An arginine on a helix near the end of the target chain sits at the heart of this site, with tyrosines and leucines from a nanobody gathered around it. The target is an allophanate hydrolase C-terminal domain-containing protein from Actinomycetes.

Target sequence: MALIFLNGGGMRGGPLHHQLQGTPLLCVARSAPRYRYFSVGDRFPAMHASGSGRVVGEVYDVPLTVLRDHLLPAEPPELEIGVIELADGSAALATVLRDAYLDSRELTDITAVGDWRAYLAGKP

Starting nanobody: QLQLVESGGGLVQAGGSLRLSCTASGSTWLMGWFRQGPGKEREFVAYILVDDGSTYYADSVKGRFTISRDNAKNTLYLQMNSLKSEDTAVYYCAALDEDSDWRPVWGKGTRVTVSS

Numbering runs sequentially along each chain and follows no antibody scheme. All structures and effects described here come from computation, not from experiment.

That arginine is the target's R117, and in the starting model the binder's L30, Y47, L49 and Y56 all lie against it. A second target arginine, R12, reaches from a loop to the binder's L49, D52, S54 and Y56. Elsewhere, the binder's W102 meets the target at G14, P15 and L120, while its P104 and W106 cover the end of the helix, around A121 to K123. Each design makes one swap in the parent sequence, meaning the best one so far.

## Design 1: L49W

The predicted effect of L49W on binding, judged against the parent sequence, is a reduction. The leucine rests against the target's R12 and R117, whose side chains offer some nonpolar surface despite their charge. An indole may be too bulky for that space, although the variant cannot be placed reliably enough to tell. L49 stays.

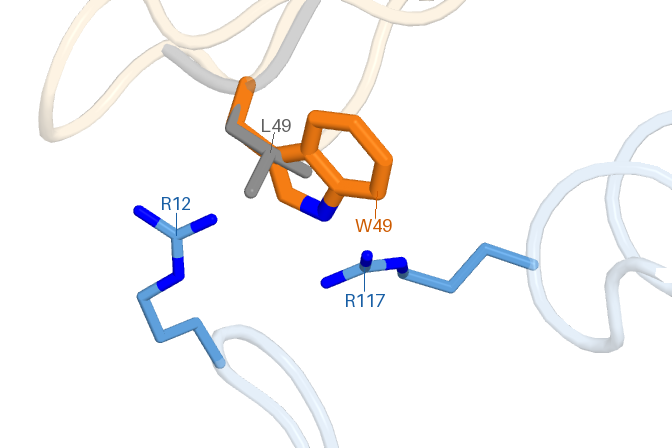
L49W laid onto the parent's pose, with the old side chain gray, the new one orange, and target residues R12 and R117 blue. Here and below, any dashes link polar atoms that lie close in one sampled model; the discussion ignores those that don't recur across predictions.

## Design 2: D52S

As a variant of the parent sequence, D52S is predicted to be a weaker binder. The aspartate forms a salt bridge with the target's R12. Serine is shorter and uncharged, so losing that pairing is the likely cost, though the model settles on no clear arrangement for it. The swap is dropped.

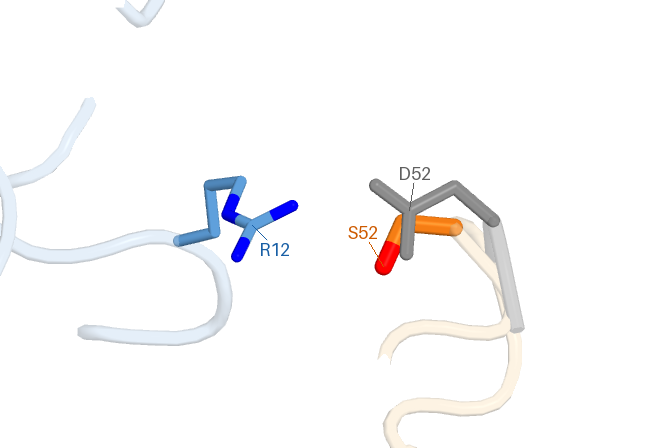
D52S laid onto the parent's pose, beside target residue R12.

## Design 3: L49Q

L49Q is classed by the calculation as affinity-reducing. Glutamine is much nearer to leucine in size than tryptophan is, but it brings a polar amide to the contact with the target's R12 and R117. Its placement is uncertain, but the two swaps together suggest a need for both modest size and nonpolar character. The starting sequence remains the parent.

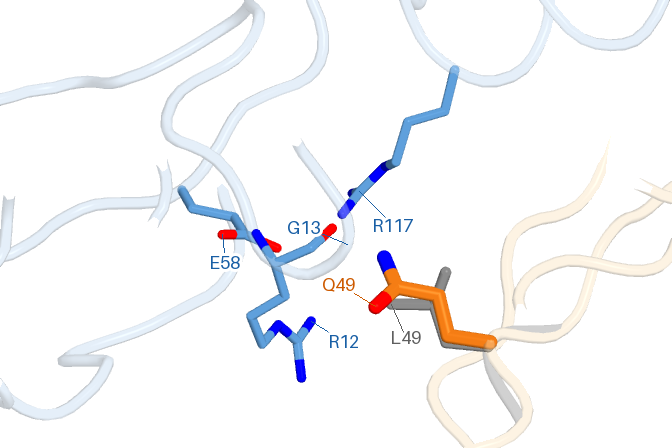
L49Q overlaid on the parent's pose, with target residues R12, G13, E58 and R117.

## Design 4: P104N

Set against the parent sequence, P104N shows far superior predicted binding. Proline simply leans on the target's A121, whereas asparagine lies against both A121 and K123 and hydrogen-bonds to their backbone. The end of a helix typically leaves backbone groups without partners, and an amide can satisfy them as proline cannot.

New contacts also appear between binder W29 and target R117, and between binder L96 and target L120, so some of the gain may come from the whole nanobody seating better. N104 is carried forward.

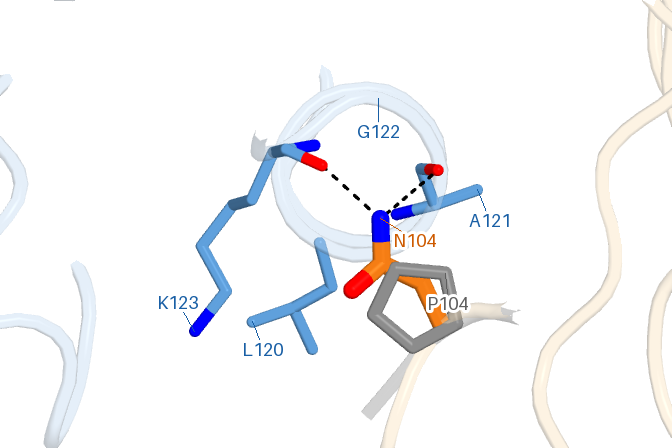
P104N with target residues L120, A121, G122 and K123.

## Design 5: R103K

The computed effect of R103K, judged against the new parent sequence, is about neutral. Neither arginine nor lysine makes a lasting contact with the target from here, and the charge is conserved, so the interface probably notices little. The parent keeps R103.

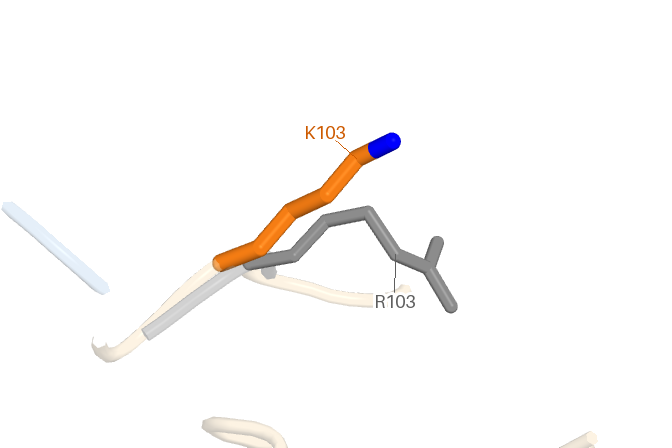
R103K, with no target residue near enough to be drawn.

## Design 6: D52K

D52K is expected to be a far weaker binder than the parent sequence. The swap removes the carboxylate that pairs with the target's R12 and puts a positive charge in its place. Repulsion may add to the loss of the salt bridge, but there is no dependable structure to confirm it. D52 is retained.

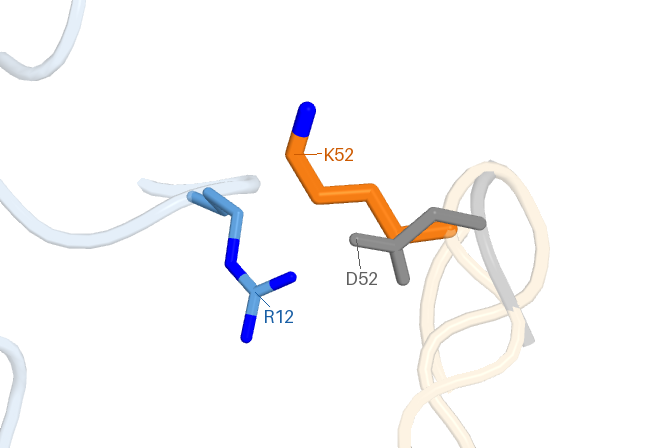
D52K superposed on the parent's pose, next to target residue R12.

## Design 7: D52S

D52S, now made in the sequence carrying N104, is classed as strongly affinity-reducing in the prediction. Again the variant has no well-defined binding mode. Serine would not repel the target's R12, so giving up the salt bridge seems costly enough by itself. The aspartate stays.

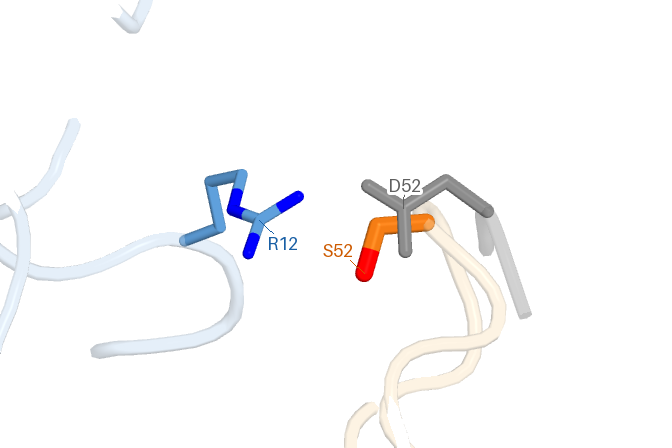
D52S with target residue R12.

## Design 8: W102Y

When W102Y is set against the parent sequence, its modelled binding is superior. In the parent, the tryptophan lies along the target's loop at G13, G14 and P15. Tyrosine keeps P15 and trades the glycines for W116 and L120 on the helix. The smaller ring plausibly fits better between loop and helix, where those side chains offer more hydrophobic surface than glycines do. Y102 joins N104 in the parent.

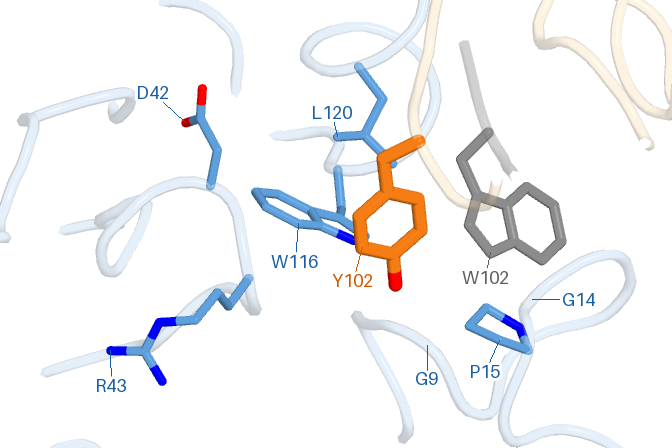
W102Y among target residues including G14, P15, W116 and L120.

## Design 9: Y102I

Judged against this updated parent, Y102I brings a large reduction in predicted binding. Isoleucine is hydrophobic, but it is short and branched, and probably cannot span the target's P15, W116 and L120 as a flat ring does. Its own contacts are unresolved. Y102 is kept.

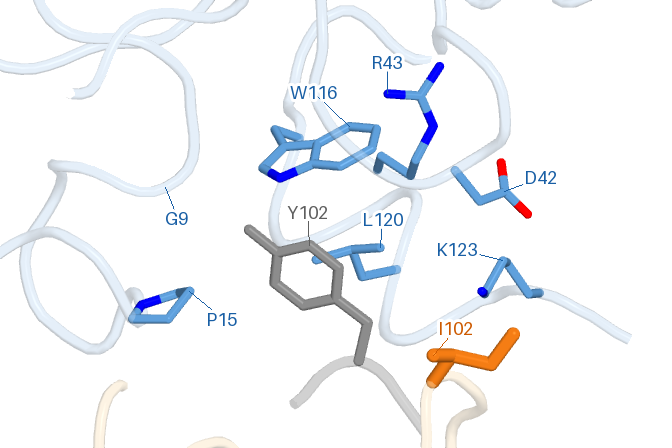
Y102I laid onto the parent's pose, with target residues including P15, W116 and L120.

## Design 10: Y56D

As a variant of the parent sequence, Y56D is modelled as a much weaker binder. The binder's tyrosine hydrogen-bonds to the target's R12 and R117 and rests against the target's V28, V56 and R117. An acid might look attractive near arginines, but aspartate has neither the reach nor the ring surface. With no trustworthy pose for the variant, that remains the likely reading, and Y56 stays.

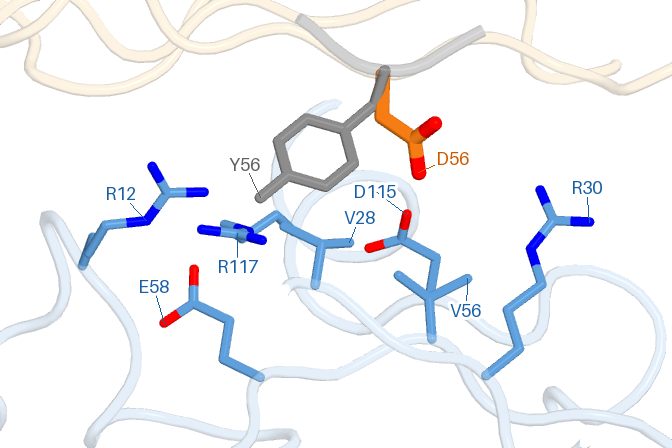
Y56D with target residues including R12, V28, V56 and R117.

## Design 11: Y47W

The prediction puts Y47W in the strongly affinity-reducing class. The tyrosine hydrogen-bonds to the target's D115 and R117 while lying against them and A118. Tryptophan remains aromatic but loses the hydroxyl and adds bulk, and either change could spoil the fit. The model cannot position the variant with any certainty, and the swap is discarded.

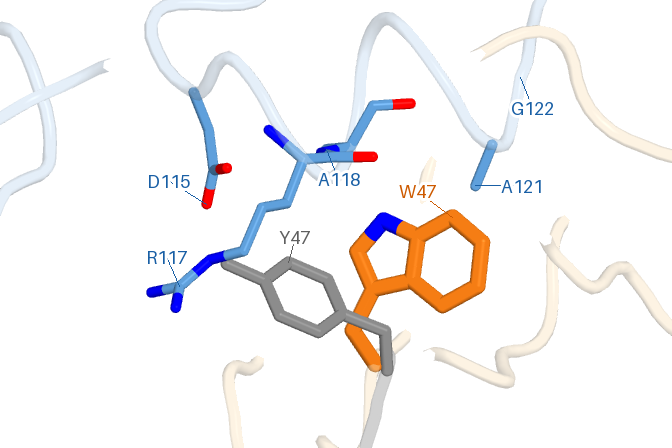
Y47W overlaid on the parent's pose, with target residues including D115, R117 and A118.

## Design 12: Y47Q

Compared with the parent sequence, Y47Q has far inferior computed binding. Glutamine could in principle form hydrogen bonds, but it has no ring to lay over the target's D115, R117 and A118, and no convincing complex emerges. Taken with Y47W, this suggests that the position depends on tyrosine's particular combination of ring and hydroxyl. Y47 remains.

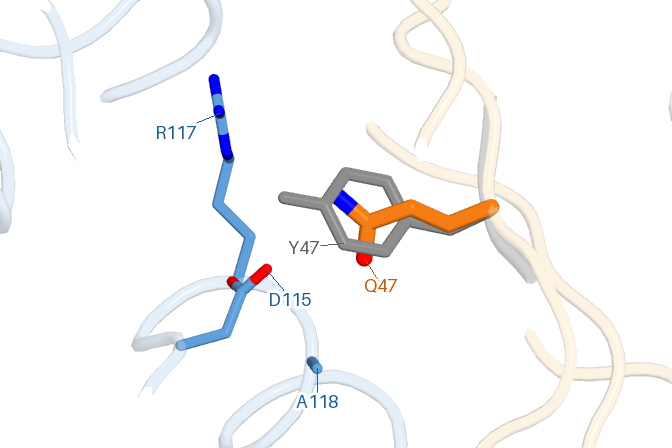
Y47Q superposed on the parent's pose, with target residues D115, R117 and A118.

## Design 13: N104Q

The expected effect of N104Q on binding is a large reduction from the parent sequence. The amide is the same, only one methylene farther out. Although the new geometry is uncertain, that extra length and flexibility probably take it out of register with the target's backbone at A121 and K123. The parent is unchanged.

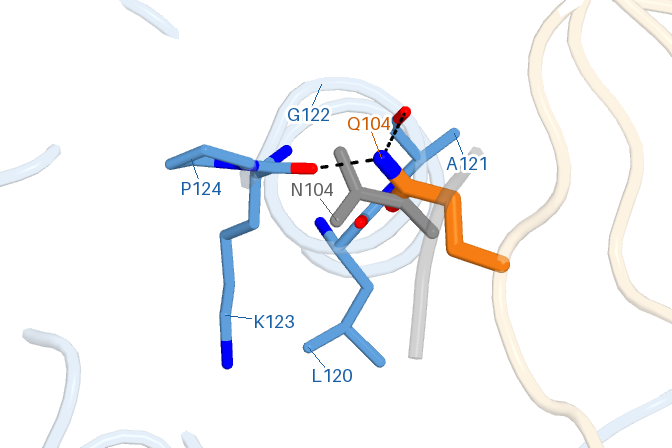
N104Q beside target residues L120 through P124.

## Design 14: N104I

N104I is predicted to bind the target far more weakly than the parent sequence does. Isoleucine is close to asparagine in size, but its side chain cannot hydrogen-bond to the backbone of the target's A121 and K123, and its placement is unreliable. With proline and glutamine also faring worse, a short polar side chain appears to be what counts. N104 stays.

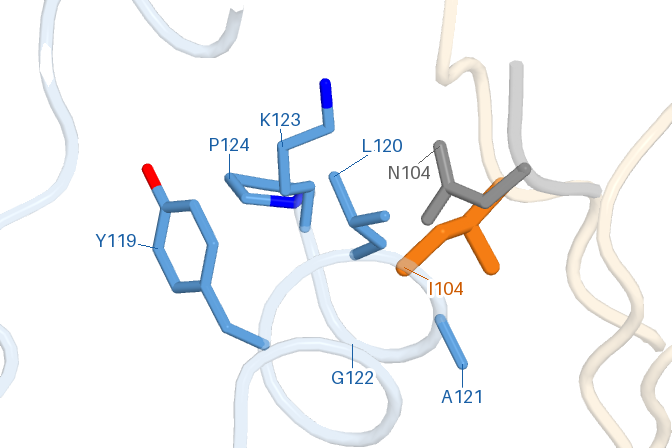
N104I laid onto the parent's pose, beside target residues Y119 through P124.

## Design 15: W29D

W29D is computed to be strongly affinity-reducing. The tryptophan lies against the target's G13 and R117, and a broad indole suits both the exposed backbone of a glycine and the flank of an arginine. Aspartate gives up that surface, and its charge apparently does not compensate, though the model leaves its contacts undefined. W29 is retained.

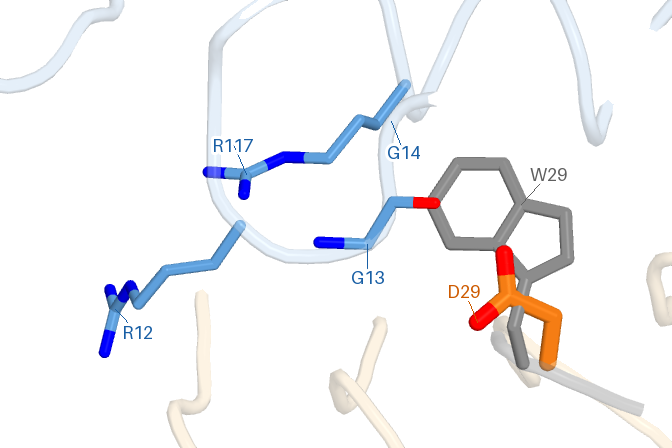
W29D overlaid on the parent's pose, with target residues R12, G13, G14 and R117.

## Design 16: L96M

Set against the parent sequence, L96M is far inferior in predicted binding. The leucine touches the target's L120 and A121, and the methionine variant yields no reliable structure. A longer, more flexible chain may fit less snugly, but the contacts do not explain so large a loss from so mild a swap. L96 is kept.

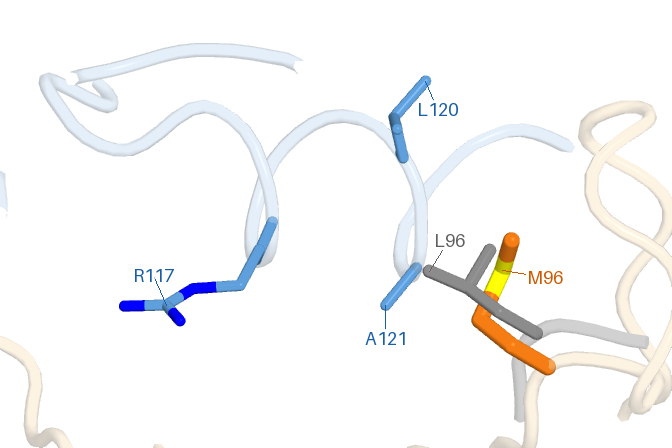
L96M with target residues R117, L120 and A121.

## The resulting nanobody

The best design overall is P104N+W102Y. Its interface is modelled with confidence, and it is predicted to bind far better than the starting nanobody.

Final sequence: QLQLVESGGGLVQAGGSLRLSCTASGSTWLMGWFRQGPGKEREFVAYILVDDGSTYYADSVKGRFTISRDNAKNTLYLQMNSLKSEDTAVYYCAALDEDSDYRNVWGKGTRVTVSS

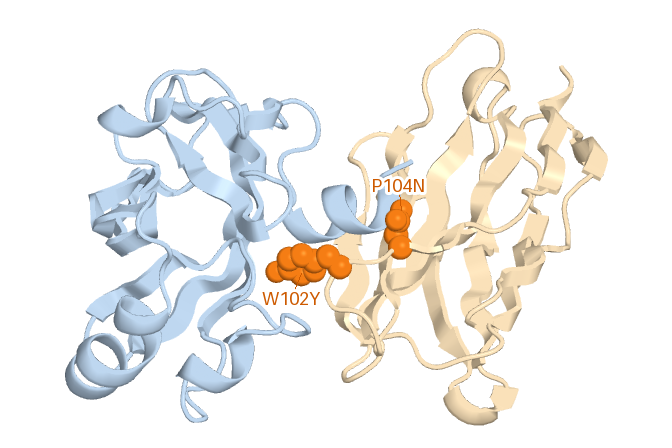
The whole final complex, with the target pale blue, the binder pale orange, and the side chains changed by P104N+W102Y as orange spheres.

## What this target wants

The predictions favor a binder that surrounds the target's R12 and R117 with closely fitted side chains: tyrosines at 47 and 56 for both packing and hydrogen bonds, leucine at 49, tryptophan at 29, and aspartate at 52 for the salt bridge. Toward the end of the target's helix, they favor asparagine at binder position 104 to engage the backbone, tyrosine at 102 to bridge loop and helix, and leucine at 96. Binder position 103 tolerates lysine, while other contacts, such as the salt bridge from binder D59 to target R30, are untested.

The changes to avoid, on these predictions, are removing or reversing the charge at binder position 52, enlarging 47 or 49 to tryptophan, making 49 polar, putting methionine at 96, and lengthening or removing the amide at 104. The models also favor keeping the rings at 29, 47, 56 and 102: although the site is rich in arginine, aspartate is a poor substitute for an aromatic side chain at both 29 and 56.